The target was an MmcQ/YjbR family DNA-binding protein from Actinomycetota, possibly a single domain of it.

Target sequence: MRARELRALCLEFNAAVEEFPFGPETSVFKVLGKMFALSALDGTPLTVNLKCDPDDAIRLREEHPAIAPGYHMNKRHWNTVTVGELPDRMVRELVEDSYDLVVAGLPRAERLRLDRG

Starting design, a 117-residue nanobody: EVQLVESGGGLVQTGGSLRLSCTASGSLSDFYLMGWYRQVPGTQYELVAGIDSGLGAKYEDSVKGRFTISRDNAKNTLYLQMNSLKPEDTGMYYCAGLNMVRASISWGQGTQVTVSS

In silico complex, binder last:
């Protein structure tokens, strides 16, 4: 999966937006004010930082060298994924899981707005 | 709720110096990317300087060599040392950061910097 495809994937989710709070080098993908993915899309290798359930994060890191503890961030809840070292299907699942985790943590009223549209 | 509170703004002559401080009510180590923004009323926010949790710093071209961003996690404080100030540096300065535990962006209320001729 290349940077353009990763960006498009992150933006496929309902109410997903891309922001650049710290300049164009770092894309921050958010749903209703909460971050679910961060990437330096011009980076080599291409990586994405994704939220992950802490127990799943441990298992994924043991099974996949491409999945590491979040670089310079909360390691319990964030993984750094080297995108080119995984099947595209797996990257899609990891991004979706991150989005779903963030949505599950939203206040109930905000979750209901996503269901309506 | 983690709050960011700025201080150290004021009136200074051209060529002078100011040091801005931004103190977090919680742990600064929860923040991955932090930075200082500035705004002239009626304009967009501009990222002036950013710093990551690994202490990598970046600067807007117009402030390189004059401004230094630093981060002291032990004191829960982000700093901006501003030297060789110019009238075009006049603006409201805001501290901001990516809180990875909350998956959100925190903003301070701002501190005014005015550089007189």
């Amino acid at each position: 999966m290349r940077a353009r495809e990763l960006r498009a994937l992150c933006l496929e989710f309902n109410a997903a937006v891309e922001e650049f709070p710290f300049g164009p080098e770092t894309s921050v993908f958010k749903v209703l004010g909460k971050m679910f993915a961060l990437s330096a899309l011009d980076g080599t290798p291409l990586t994405v930082n994704l939220k992950c359930d802490p127990d799943d994060a441990i298992r994924l890191r043991e099974e996949h060298p491409a999945i590491a503890p979040g670089y310079h961030m909360n390691k319990r809840h964030w993984n750094t994924v080297t995108v080119g070292e995984l099947p595209d299907r797996m990257v899609r699942e990891l991004v979706e899981d991150s989005y779903d985790l963030v949505v599950a943590g939203l206040p109930r009223a905000e979750r209901l707005r996503l269901d309506r549209g | 709720e983690v709050q960011l509170v700025e201080s150290g703004g004021g009136l200074v002559q051209t060529g002078g110096s100011l040091r801005l401080s931004c103190t977090a009510s919680g742990s600064l180590s929860d923040f991955y990317l932090m930075g200082w923004y500035r705004q002239v009323p009626g304009t967009q926010y501009e990222l002036v300087a950013g710093i990551d949790s690994g202490l990598g710093a970046k600067y807007e071209d117009s402030v390189k060599g004059r401004f230094t961003i630093s981060r002291d996690n032990a004191k829960n404080t982000l700093y901006l040392q501003m030297n060789s100030l110019k009238p075009e540096d006049t603006g409201m300065y805001y501290c901001a950061g990516l809180n990875m535990v909350r998956a959100s962006i925190s903003w301070g209320q701002g501190t005014q910097v005015t550089v007189s001729s």

The site comprised target strand residues V28, K30, K34, M35, L38, K51 and W78, flanked by loops bearing P21–T26, G33, A40, D42 and Y71–N74. Numbering is sequential along each chain and follows no antibody scheme. All structures and changes in binding were computed, and none was checked by measurement. Each trial introduced mutations into the parent, the best nanobody obtained up to that point.

## Trial 1

Y32→F + G97→E + S104→Y altered a CDR1 tyrosine lying against target M73 and two CDR3 residues that grazed target F22 and G33–M35, respectively. The variant's predicted association was strongly disfavored relative to the parent. No reliable complex emerged, so the contacts offered no explanation.

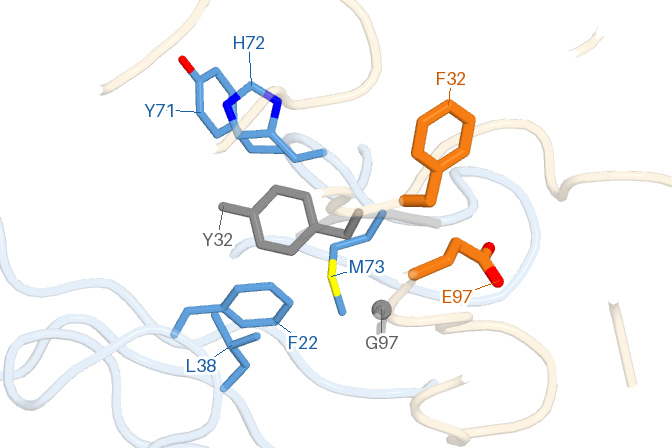
Y32→F and G97→E near target F22, H72 and M73, with old side chains gray, new ones orange and target residues blue. Dashes in these pictures mark polar contacts in a single prediction; the description keeps to bonds found in a majority of the models.

## Trial 2

In S53→L + N99→L + M100→Q, S53 (CDR2) had hydrogen-bonded to the target H72 backbone. In CDR3, N99 had skimmed target M35, while M100 lay against target M35, L38, M73 and W78. The variant was predicted to bind far less avidly than the parent. Its placement was uncertain, although a polar glutamine plausibly suited that hydrophobic patch poorly.

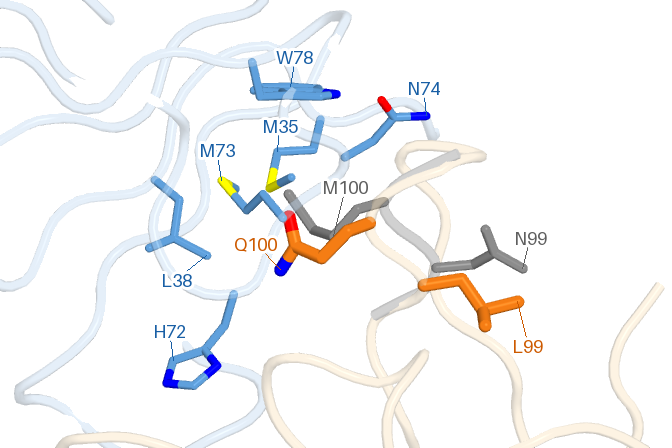
M100→Q and N99→L near target M35, L38, M73 and W78.

## Trial 3

K58→H replaced a CDR2 lysine that formed a salt bridge with target E25 and a hydrogen bond to the target F22 backbone. The predicted outcome was an improvement, and the variant became the parent. H58 gave up those bonds to rest along target G23, P24 and E25, while binder A96 and I105 gained contact with target F22. A compact ring apparently fitted this loop better than a flexible charged chain.

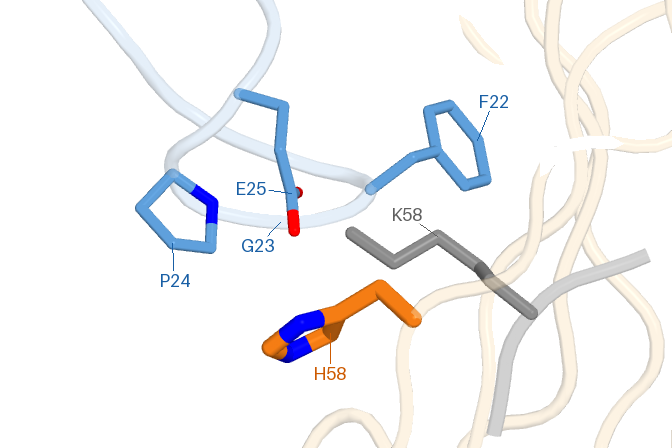
K58→H beside target F22, G23, P24 and E25.

## Trial 4

G35→I + S104→D + I105→Y changed G35 (CDR1), marginally in contact with target F22; S104, close to target G33 and K34; and I105 (CDR3), resting on target P21 and F22. The prediction was poorer binding. D104 formed salt bridges with target K30 and K34, but I35 and Y105 both met target P21, and binder H58 lost its loop contacts. The added bulk may have displaced the loop.

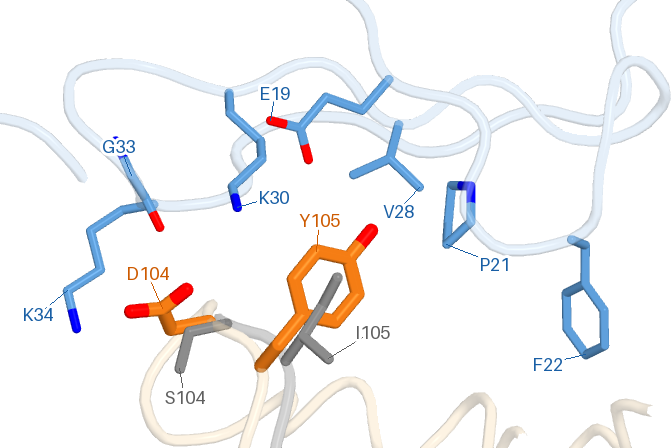
I105→Y and S104→D near target P21, F22, K30 and K34.

## Trial 5

L33→M + H58→K + A103→S involved L33 (CDR1), which touched target F22 and T26; H58, on target G23–E25; and A103 (CDR3), paired backbone to backbone with target M35. By the model's reckoning, the variant was about as good a binder as the parent, which was retained. M33 kept leucine's partners, K58 recovered its earlier bonds, and S103 added a hydrogen bond to target K51. These gains may have been offset by lost packing on target F22 and M35.

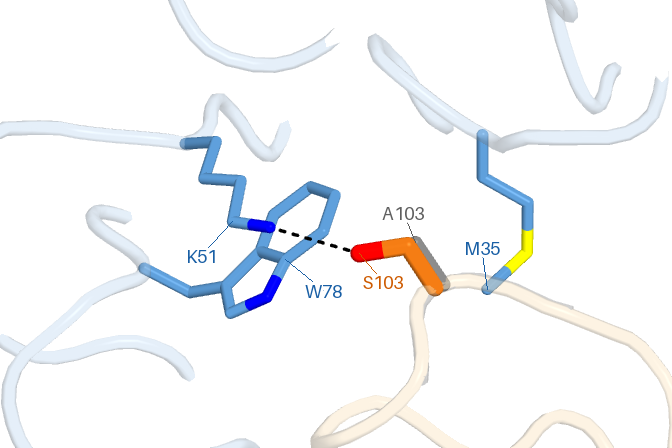
A103→S near target M35, K51 and W78.

## Trial 6

In S53→A + G56→R + S104→D, S53 had lain against target Y71 and H72, G56 (CDR2) had lacked a stable partner, and S104 had brushed target G33 and K34. Association was predicted to be favored over the parent, and all three mutations were carried forward. A53 preserved the packing, and D104 only approached target K30 and K34. R56 lay along target E25 and formed a salt bridge with target D42. This new reach into an acidic patch was the likeliest benefit, though it was not tested alone.

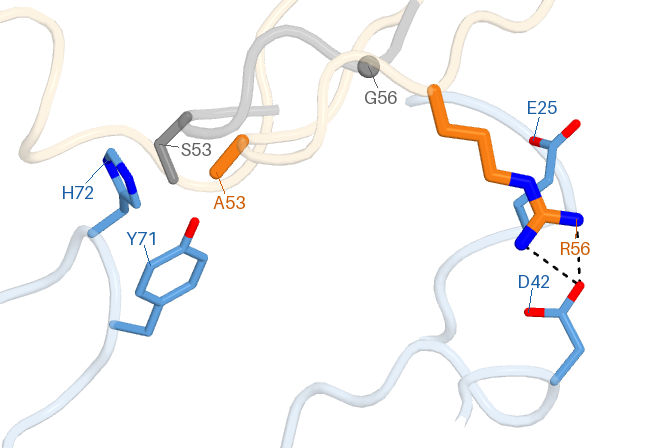
S53→A and G56→R near target E25, D42, Y71 and H72.

## Trial 7

S29→D + R56→G + H58→K changed S29 (CDR1), whose backbone hydrogen-bonded to target H72, together with the CDR2 residues engaging target G23–E25 and D42. The variant was expected to bind less avidly than the parent. G56 had no lasting contact, D29 only grazed the target, and binder Y32 lost its backbone bond to target H72. A new salt bridge from binder D104 to target K34 apparently did not compensate.

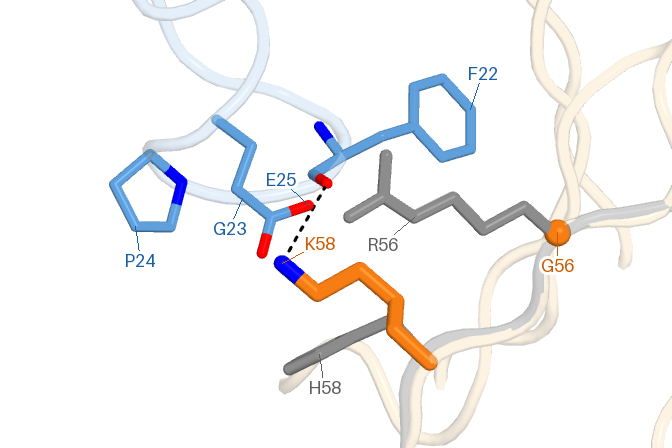
H58→K and R56→G near target F22–E25, with the old binder superposed on the new pose.

## Trial 8

D30→Y + Y32→L + G97→P replaced D30 (CDR1), at the fringe of target H72 and M73; Y32, by then nestled against target L38 and Y71–M73; and G97, just touching target F22. The computed outcome was a large loss, with no dependable binding pose. Leucine may have covered less surface than the aromatic ring, and proline may have distorted the base of CDR3.

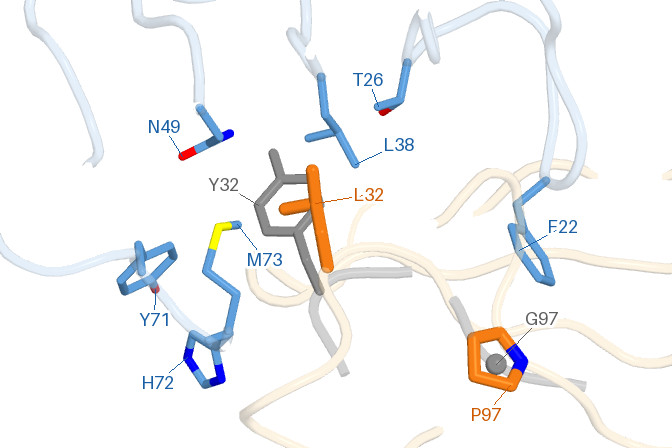
Y32→L and G97→P near target F22, L38 and Y71–M73, with the variant superposed on the parent's pose.

## Trial 9

In D30→L + A96→N + M100→V, D30 had been peripheral to target H72 and M73, A96 had touched target F22, and M100 had spanned target M35, M73 and W78. Much poorer binding was predicted. The complex could not be modelled with confidence, but a polar group at 96 and a shorter chain at 100 might each have weakened hydrophobic packing.

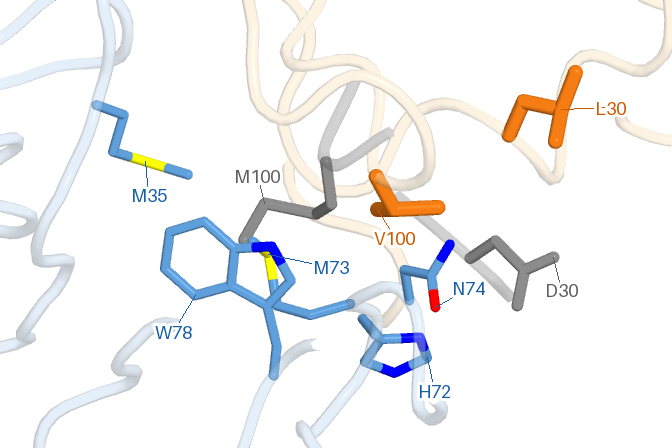
M100→V and D30→L near target M35, H72, M73 and W78.

## Trial 10

G50→S + R56→K + L98→Y altered G50 (CDR2), which skimmed target F22; R56, the partner of target E25 and D42; and L98 (CDR3), resting on target M35. The model rated the variant a far weaker binder than the parent. No trustworthy pose was found, leaving the cause unresolved, although crowding near target F22 was possible.

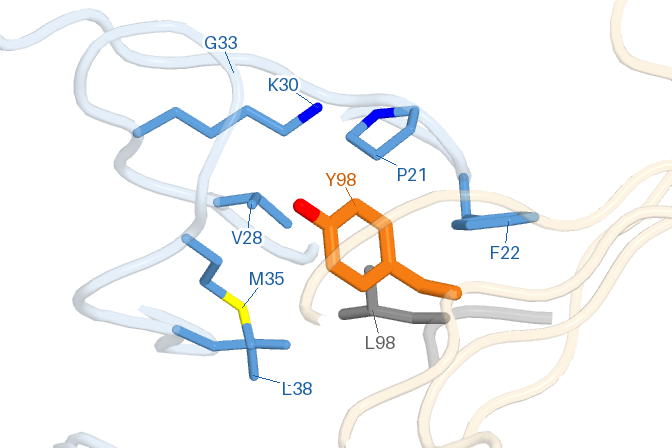
L98→Y near target F22, V28, M35 and L38.

## Trial 11

S29→H + R56→N + H58→K exchanged the residues contacting target H72, E25 and D42, and G23 and P24, respectively. Predicted association was strongly disfavored relative to the parent. K58 regained its salt bridge with target E25, but N56 held no steady contact, and binder Y32 lost its backbone bond to target H72. Asparagine, short and neutral, probably could not substitute for arginine.

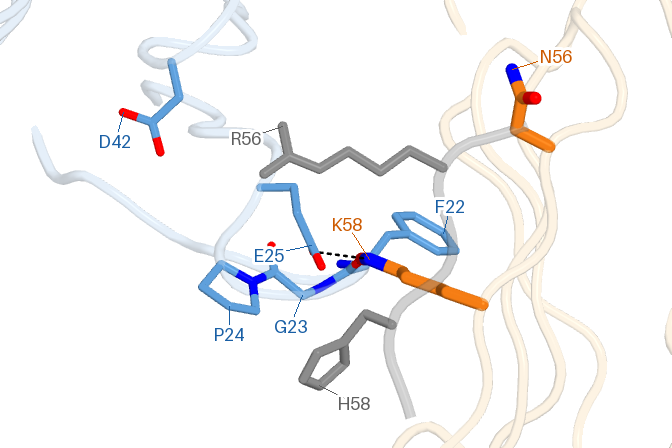
H58→K and R56→N near target F22–E25 and D42.

## Trial 12

In L33→M + R56→N + I105→N, L33 had touched target F22 and T26, R56 target E25 and D42, and I105 target F22. The variant was predicted to bind less avidly than the parent. M33 again matched leucine's contacts, whereas N56 disengaged and N105 barely reached the target. The two asparagines were therefore the likelier causes.

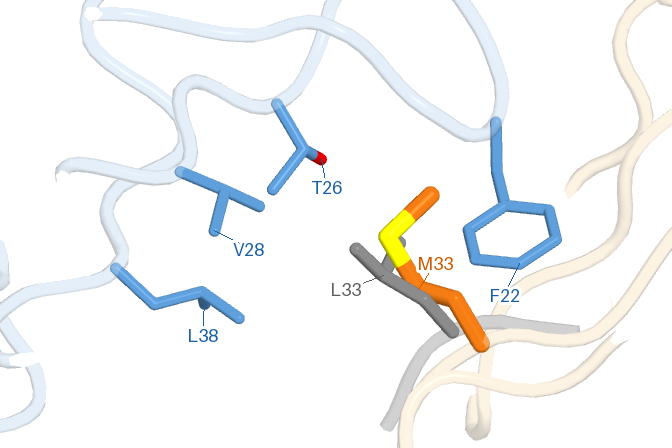
L33→M near target F22, T26, V28 and L38.

## Trial 13

F31→A + N99→D + A103→S changed F31 (CDR1), which only brushed target H72; N99, which had no stable partner; and A103, lying on target M35. The predicted outcome was an improvement, and this variant became the parent. A31 and D99 remained marginal, while S103 touched target K34 and paired with the target M35 backbone. Binder D30 replaced S29 in hydrogen-bonding to target H72, and binder L98 regained target F22. The loops may have settled more favorably, but no single mutation could be credited.

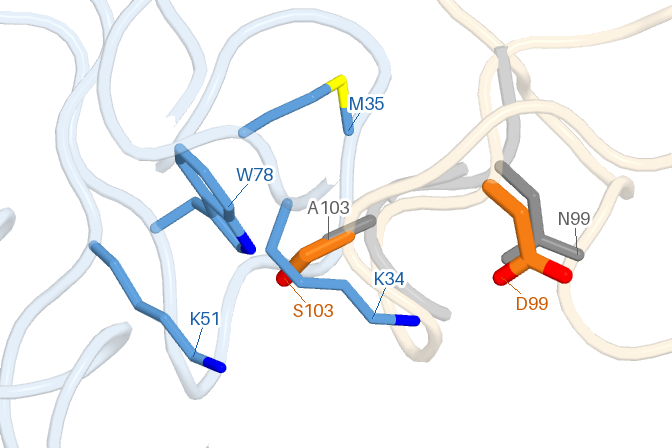
A103→S and N99→D near target K34, M35, K51 and W78.

## Trial 14

A96→Y enlarged a small side chain in contact with target F22. The prediction was much poorer binding. Y96 packed against target P21 and F22 and hydrogen-bonded to the P21 backbone, yet binder R56 lost target E25 and D42, and binder M100 lost target M35. The ring probably acted as a wedge, gaining local contacts at the expense of distant ones.

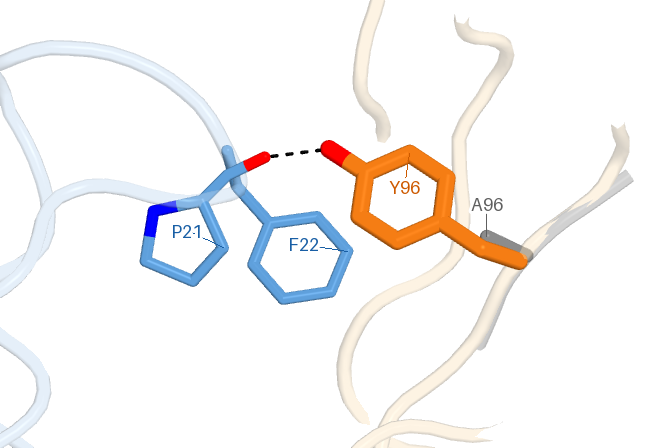
A96→Y beside target P21 and F22.

## Trial 15

S103→D replaced the serine that touched target K34 and paired with the target M35 backbone. In the model, the variant was about as good a binder as the parent, which was kept. D103 preserved the backbone bond and added a salt bridge to target K51, whose benefit may have been cancelled by the cost of desolvating the charges.

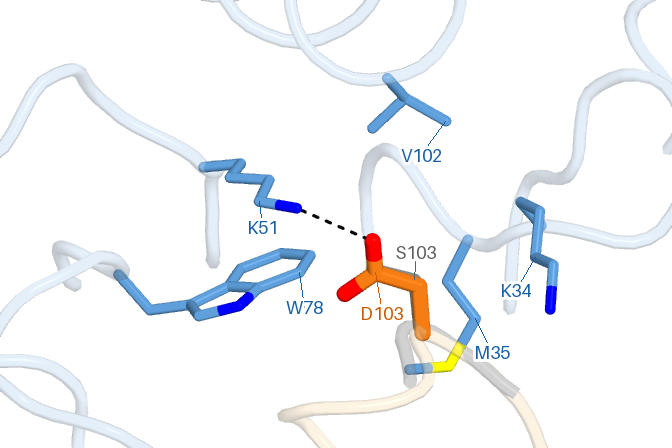
S103→D near target K34, M35, K51 and W78.

## Trial 16

In D30→V + L33→F + G50→R, D30 had hydrogen-bonded to target H72, L33 had met target F22 and T26, and G50 had grazed target F22. Association was computed to be strongly disfavored relative to the parent. F33 kept leucine's partners, and R50 bonded to target F22 and E25. However, V30 lost the hydrogen bond, binder Y32 lost target L38 and its backbone bond to target H72, and binder R56 left target E25. Bulk around target F22 may have shifted the nanobody.

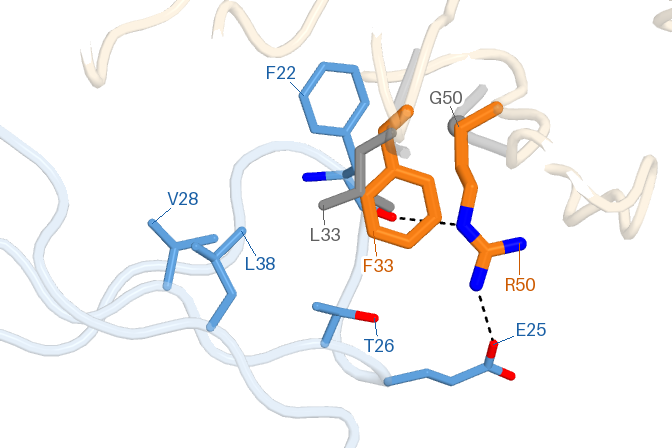
L33→F and G50→R near target F22, E25 and T26.

## Trial 17

S103→T added a methyl group to the residue adjoining target K34 and M35. The variant was expected to bind about as well as the parent and was not adopted. T103 retained the packing and backbone bond with target M35, suggesting that the main chain mattered more here than the side chain.

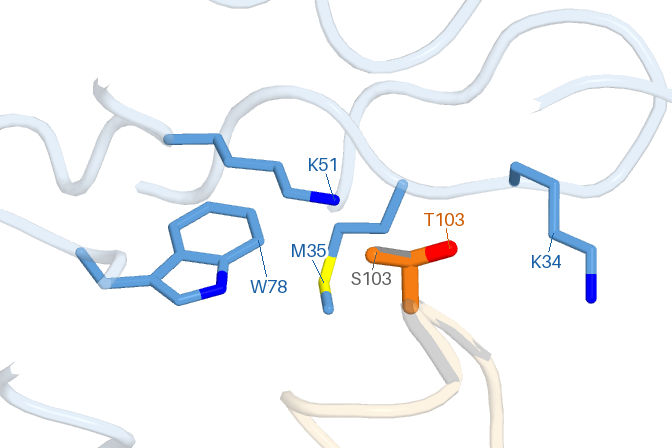
S103→T near target K34, M35, K51 and W78.

## Trial 18

Y32→H + D99→I + M100→V altered Y32, seated on target L38 and Y71–M73; D99, at the edge of target M35; and M100, spanning target M35, M73 and W78. The predicted outcome was a large loss. H32 kept its backbone bond but no longer packed on target Y71 or H72, I99 made no stable contact, and V100 lost target M35 and the backbone bond to target W78. The smaller residues at 32 and 100 probably underfilled this surface.

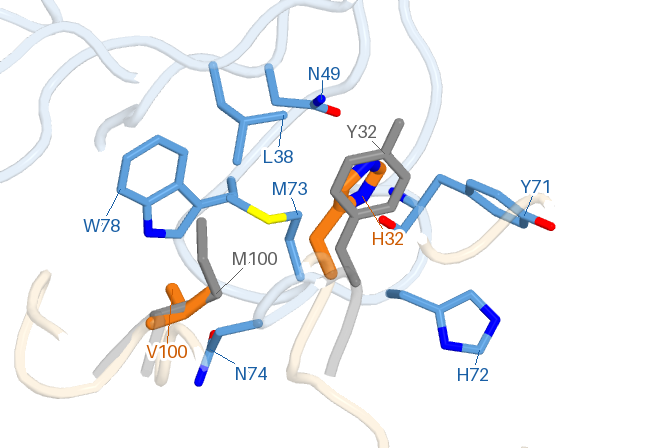
Y32→H and M100→V near target L38, Y71–M73 and W78.

## Trial 19

A31→Y + R56→H + H58→K changed A31, which skimmed target H72; R56, paired with target D42; and H58, lying along target G23–E25. Much poorer binding was predicted. K58 formed a salt bridge with target E25, but H56 disengaged, Y31 remained peripheral, and binder D30 and Y32 lost their hydrogen bonds to target H72. Weakened anchoring by both CDR1 and CDR2 was the probable cause.

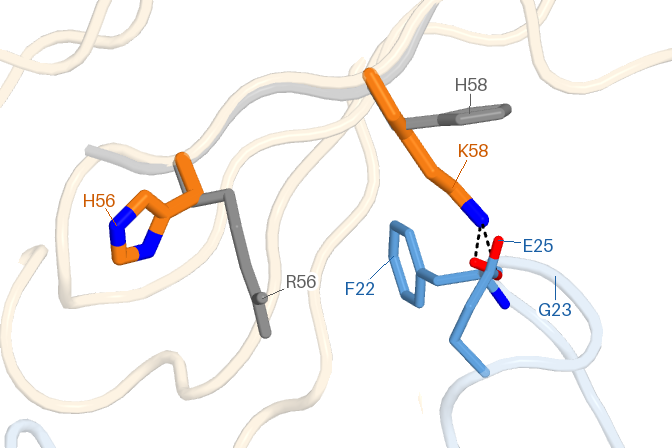
H58→K and R56→H near target F22, G23 and E25, with the old binder superposed on the new pose.

## Final design and target preferences

The best design came from trial 13 and carried F31→A + S53→A + G56→R + K58→H + N99→D + A103→S + S104→D. Its interface was modelled with confidence, and it was predicted to bind far better than the starting nanobody.

Final sequence: EVQLVESGGGLVQTGGSLRLSCTASGSLSDAYLMGWYRQVPGTQYELVAGIDAGLRAHYEDSVKGRFTISRDNAKNTLYLQMNSLKPEDTGMYYCAGLDMVRSDISWGQGTQVTVSS

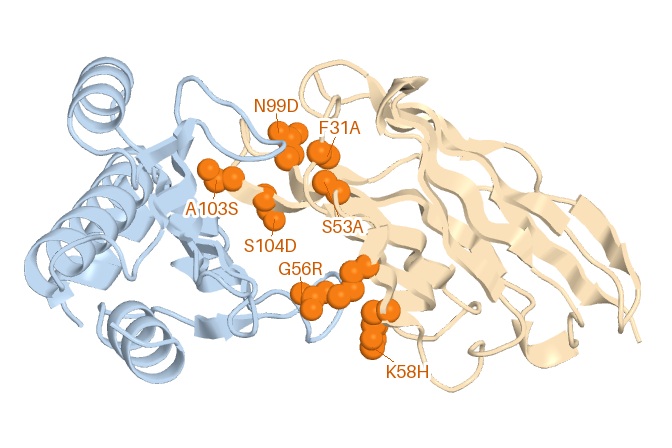
The final complex, with the target pale blue, the binder pale orange and side chains differing from the start shown as orange spheres.

The predictions favored a close hydrophobic fit around target P21 and F22, supplied by binder L33, L47, A96, L98 and I105, with framework Y37 bonded to the target P21 backbone. They also favored tyrosine at binder position 32, against target L38 and Y71–M73, and a long nonpolar methionine at 100, across target M35, M73 and W78. In CDR2, they preferred arginine at 56, reaching target D42, and histidine at 58, along target G23–E25. Every replacement of Y32, R56 or M100 accompanied a predicted loss, although always alongside other mutations.

At the margins, the best model placed binder D30 against target H72 and binder D104 against target K30. Position 103 paired with the target M35 backbone and accepted serine, threonine or aspartate about equally.

The predictions argued against bulk near target F22, most directly at binder position 96 and more tentatively at glycines 35, 50 and 97. Extra salt bridges brought no predicted gain when established contacts were lost elsewhere.